Side-chain replacements in a nanobody designed against an N-acetyltransferase

The target was an N-acetyltransferase, with this sequence: MSKQKGTLLCSHASWESMDELAGRKIELPCGAIAWWPCHVATQTIGVGTVIGALAHIGRDVVIGDNCRIQGTAYIADKTQIGSEVFIGPGAVITNDRHPPSNGRWSPIMVADKAIIGANATLVAGIRIGEGSVVAAGAVVTKDVPPNEVWGGNPAKFLMGKSAKKQSSTFYRSV

The starting nanobody, numbered sequentially along its chain, was: DVQLVESGGGLVQPGGSLRLSCAASESISKYSLMAWYRQGPGEQRELVAVITNDGDTTYADSVKGRFTISRDNAKNMVYLLMSNLRPEDTAVYYCNRYWRRPWGQGTQVTVSS

All structures and outcomes here were computed, with effects judged by comparing predicted interfaces, and none was measured.

The first step was T58L/W99M. In the binder's CDR2, Thr58 had hydrogen-bonded to target Thr44 and touched Asp60 and Val62, while Trp99 in CDR3 lay against target Gln80, Gly82, Met109 and Ala111. Computed binding went up, and the pair became the running best. Leu58 kept the same neighbours without the hydrogen bond, and Met99 traded Ala111 for Ile81. Flexible nonpolar chains may have fitted these surfaces better, though this step could not divide the credit.

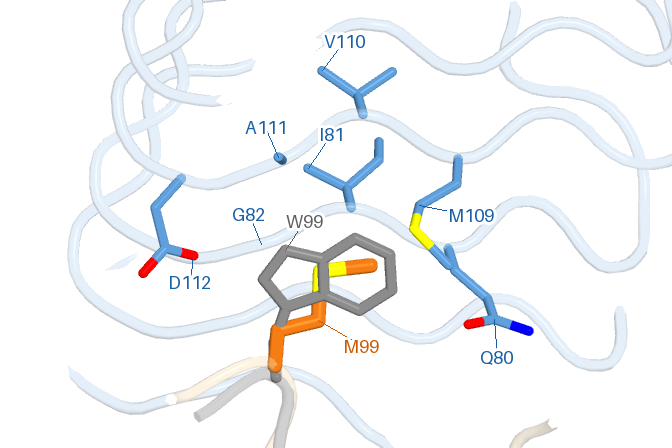
W99M near target Gln80, Ile81, Gly82 and Met109, with the old side chain gray, the new one orange and target residues blue. Here and below, any dashes link polar atoms that lie close in one sampled model; some don't hold up in repeat predictions, and the text doesn't count them.

Next came S32F/L33S in CDR1. Ser32 had hydrogen-bonded to target Asp65 and the backbone of Val47, and Leu33 rested on target Gly46. The variant ranked far lower. It could not be placed reliably on the target, so lost hydrogen bonds, added bulk and the missing leucine were all possible causes.

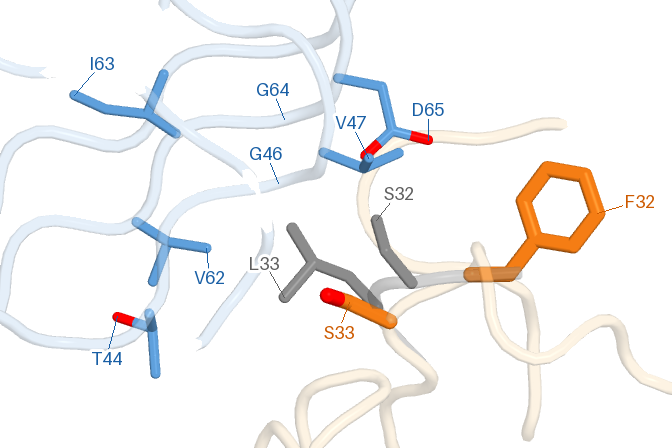
S32F/L33S overlaid on the earlier pose, near target Gly46, Val47 and Asp65.

S32W changed only the serine that bonded to target Val47 and Asp65. Predicted affinity was much lower. The tryptophan reached target Pro29, Cys30 and Val47 but made neither hydrogen bond, and binder Asp54 lost touch with Pro29. Extra surface apparently could not substitute for a small, well-placed hydroxyl.

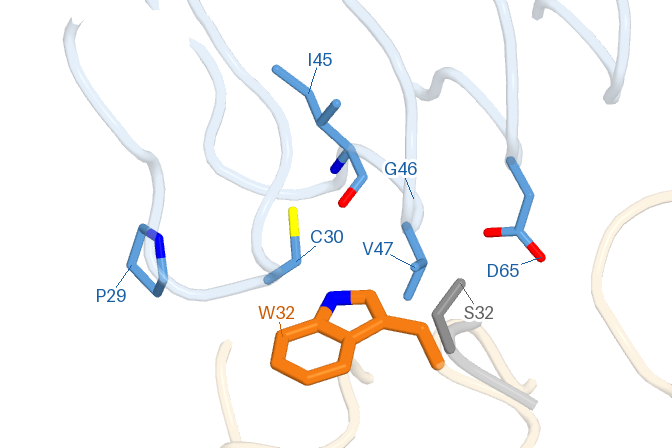
S32W beside target Pro29, Cys30, Val47 and Asp65.

S32E put an acid in place of the same hydrogen-bonding serine. This was predicted to weaken binding sharply. Glutamate touched target Cys30, Gly46 and Val47, again without either bond. Its length probably suited the site poorly, and its charge would have been unwelcome near target Asp65.

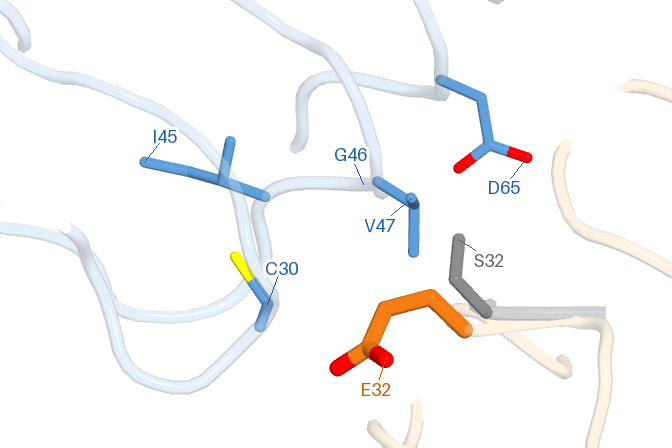
S32E beside target Cys30, Gly46, Val47 and Asp65.

V50S/L58F altered two CDR2 residues that shared target Val62, with Leu58 also touching Thr44 and Asp60. Computed binding fell a long way. No dependable arrangement of the complex emerged, and neither replacement could be blamed individually.

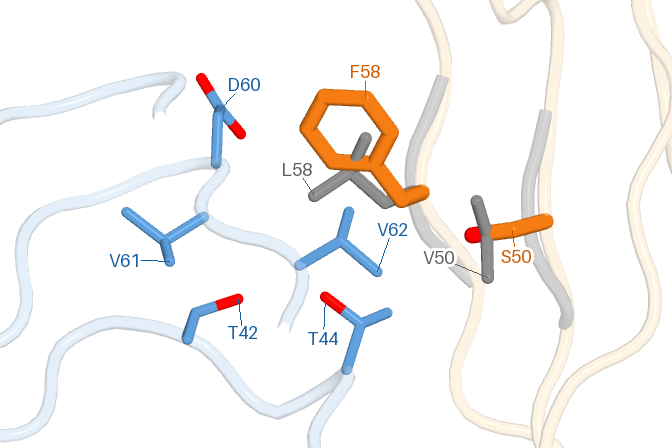
V50S/L58F overlaid on the earlier pose, near target Thr44, Asp60 and Val62.

V50T swapped one methyl group for a hydroxyl on the valine facing target Val62. The design was predicted to bind far worse. Threonine still touched Val62 and added target Thr44, so lost contacts did not explain the drop. More likely, a polar group was costly to bury against that hydrophobic side chain.

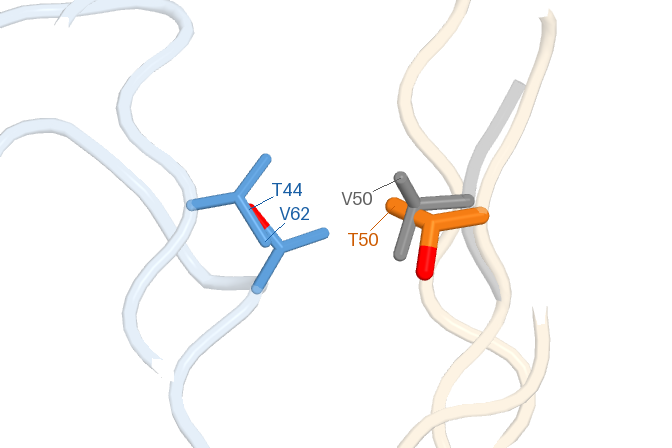
V50T with target Thr44 and Val62.

V50E introduced a charge at the same contact with target Val62. It ranked much lower, and its position on the target was uncertain. Together with the serine and threonine variants, this suggested that position 50 needed to remain nonpolar.

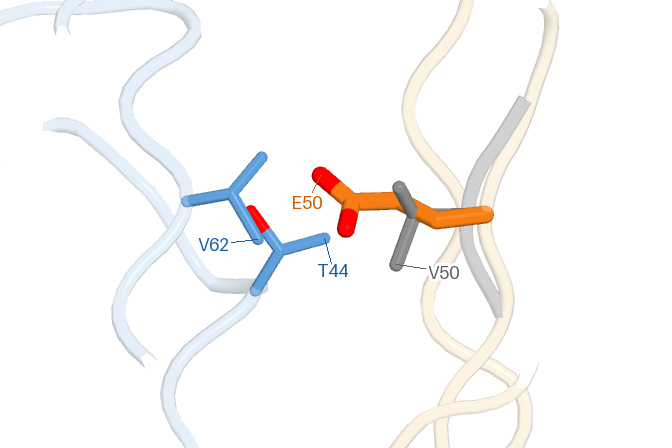
V50E overlaid on the earlier pose, near target Thr44 and Val62.

L33M replaced the leucine resting on target Gly46. Computed binding went down. Methionine lay against target Thr44, Val62 and Gly64 instead. A glycine leaves the backbone exposed, and branched leucine may have covered that spot better than a longer, straight chain.

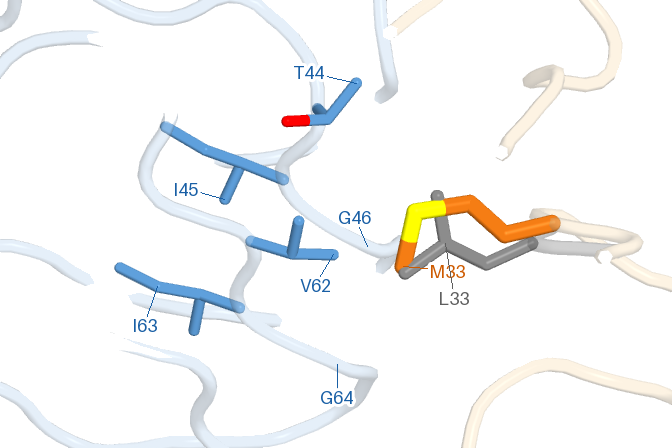
L33M among target Thr44, Gly46, Val62 and Gly64.

L58W enlarged the residue spanning target Thr44, Asp60 and Val62. Predicted affinity was about the same, and Leu58 stayed. Tryptophan kept those neighbours and hydrogen-bonded to the Asp60 backbone, while binder Asp54 lost target Pro29. The site seemed to have room for a large ring without rewarding it.

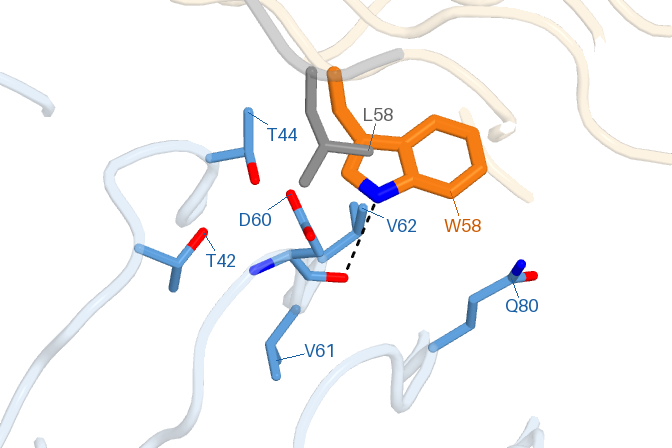
L58W over target Thr44, Asp60 and Val62.

R100K exchanged the CDR3 arginine that formed a salt bridge with target Asp112. This was predicted to strengthen binding, and it joined the running best. Lysine made the same bridge, so the contacts offered no clear explanation, although its smaller charged tip may have fitted more easily.

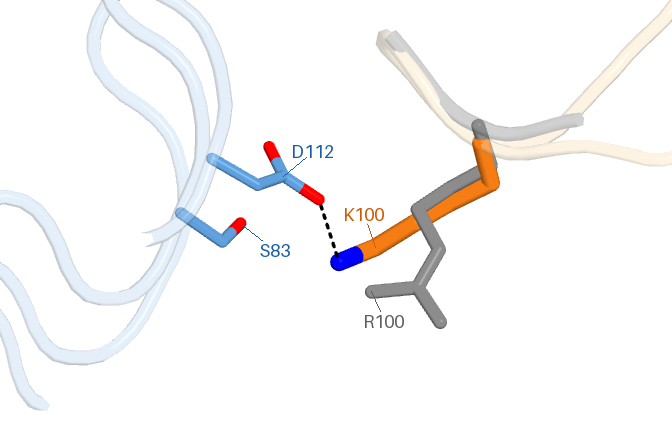
R100K near target Ser83 and Asp112.

M99W restored the original residue where methionine touched target Gln80, Ile81, Gly82 and Met109. The variant ranked far lower. Tryptophan regained target Ala111 but missed Gln80 and Ile81, perhaps because its rigid ring could not follow that stretch of chain. This isolated the value of Met99 in the running best and suggested it had contributed to the first step.

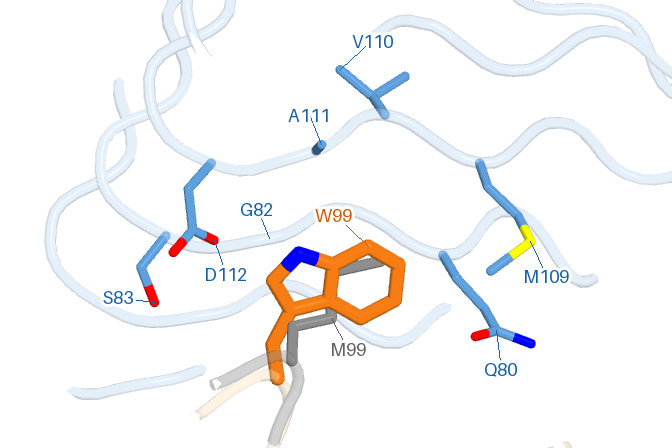
M99W near target Gln80, Gly82, Met109 and Ala111.

D56S replaced the CDR2 aspartate that leaned against target Gln43. The design was predicted to bind better and became the running best. Serine kept the contact and added a hydrogen bond to Gln43. A neutral hydroxyl probably paired with the glutamine at less cost than a carboxylate, which is hard to strip of water.

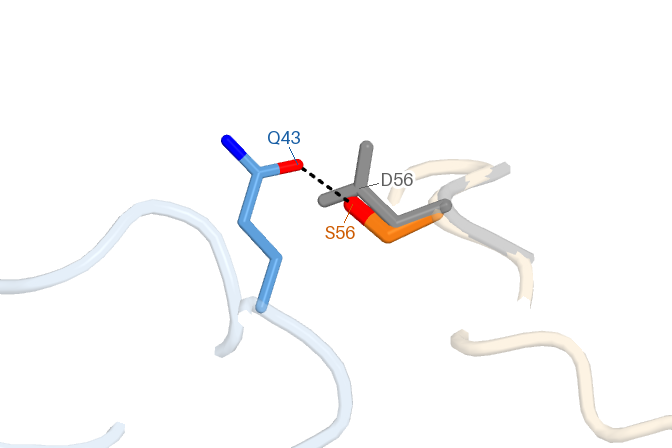
D56S with target Gln43.

In L33Q/K100F, the outgoing leucine had by then covered target Gly46 and Gly64, and the lysine had paired with Asp112. Computed binding dropped steeply. Gln33 left both glycines, touching target Thr44 and hydrogen-bonding to the Ile63 backbone, while Phe100 found no consistent partner. Losing either the nonpolar cover or the salt bridge could have been responsible.

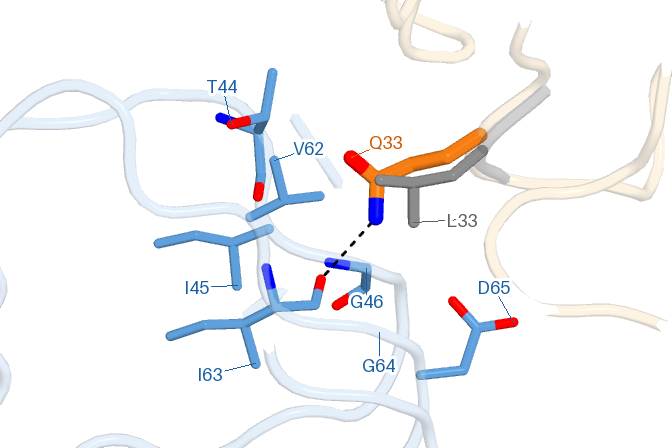
L33Q among target Thr44, Gly46, Ile63 and Gly64.

D54M changed the CDR2 aspartate beside target Pro29. Computed binding was essentially unchanged, and Asp54 was retained. Methionine only grazed target Pro29 and Cys30, suggesting a peripheral position that contributed little.

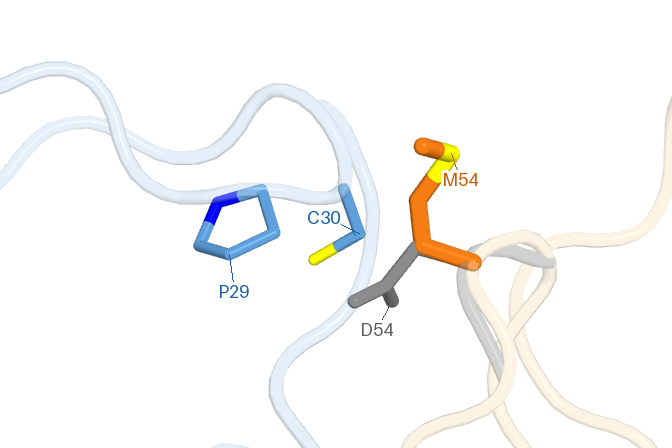
D54M near target Pro29 and Cys30.

L33R/D54I replaced the leucine over target Gly46 and Gly64 along with the aspartate beside Pro29. Predicted affinity was far lower. Arg33 kept Gly64 and formed a salt bridge with target Asp65, and Ile54 touched Pro29 and Cys30. However, binder Ser32 lost its bond to target Val47, Val50 lost Val62, and Tyr98 lost Gly64. The long arginine may have unsettled its neighbours, though its effect was not isolated.

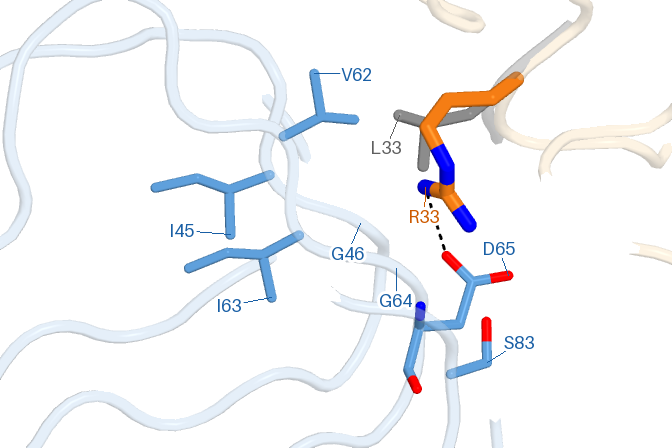
L33R near target Gly46, Val62, Gly64 and Asp65.

Y98K replaced a CDR3 tyrosine that hydrogen-bonded to the backbones of target Val62 and Ile81 and nestled against both residues and Gly64. It was predicted to weaken binding greatly. Lysine kept only a contact with Val62, and binder Asp54 and Ser56 also drew away from the target. Tyrosine's ring and hydroxyl seemed to work together, filling the site while satisfying its backbone groups.

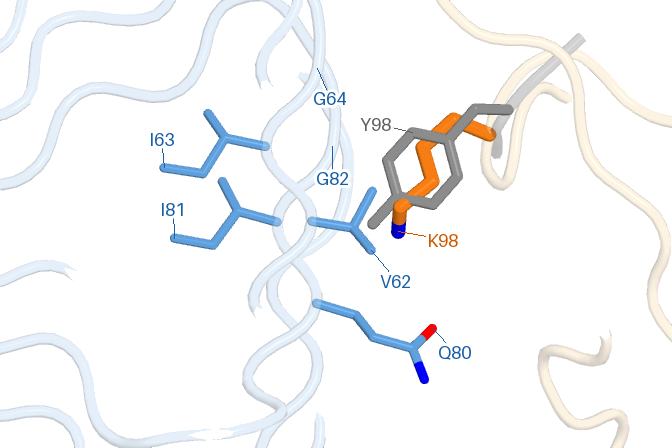
Y98K among target Val62, Gly64 and Ile81.

The best design overall carried D56S/T58L/W99M/R100K. It was predicted to bind far better than the start, with a confidently modelled interface. Its sequence was: DVQLVESGGGLVQPGGSLRLSCAASESISKYSLMAWYRQGPGEQRELVAVITNDGSTLYADSVKGRFTISRDNAKNMVYLLMSNLRPEDTAVYYCNRYMKRPWGQGTQVTVSS

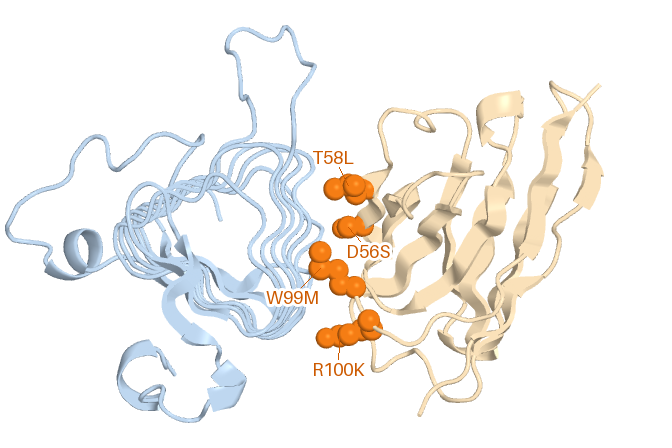
The whole final complex, with the target pale blue, the binder pale orange and side chains differing from the start as orange spheres.

Overall, the predictions favored a close-fitting nonpolar centre secured by specific hydrogen bonds. On the binder, that meant Val50 against target Val62, Leu33 over Gly46 and Gly64, and Tyr98 bonded to the backbones of Val62 and Ile81. They favored small hydroxyls at position 32, facing target Val47 and Asp65, and at 56, facing Gln43. Flexible methionine suited position 99 along target Gln80 to Gly82 and Met109, and lysine suited 100 opposite Asp112. Position 58 accepted leucine or tryptophan, and 54 accepted aspartate or methionine. The framework salt bridges, from binder Asp61 to target Lys78 and binder Lys64 to target Asp60, went untested. The changes to avoid were bulk or negative charge at 32, polarity at 50, longer chains at 33, loss of the tyrosine at 98, and tryptophan at 99.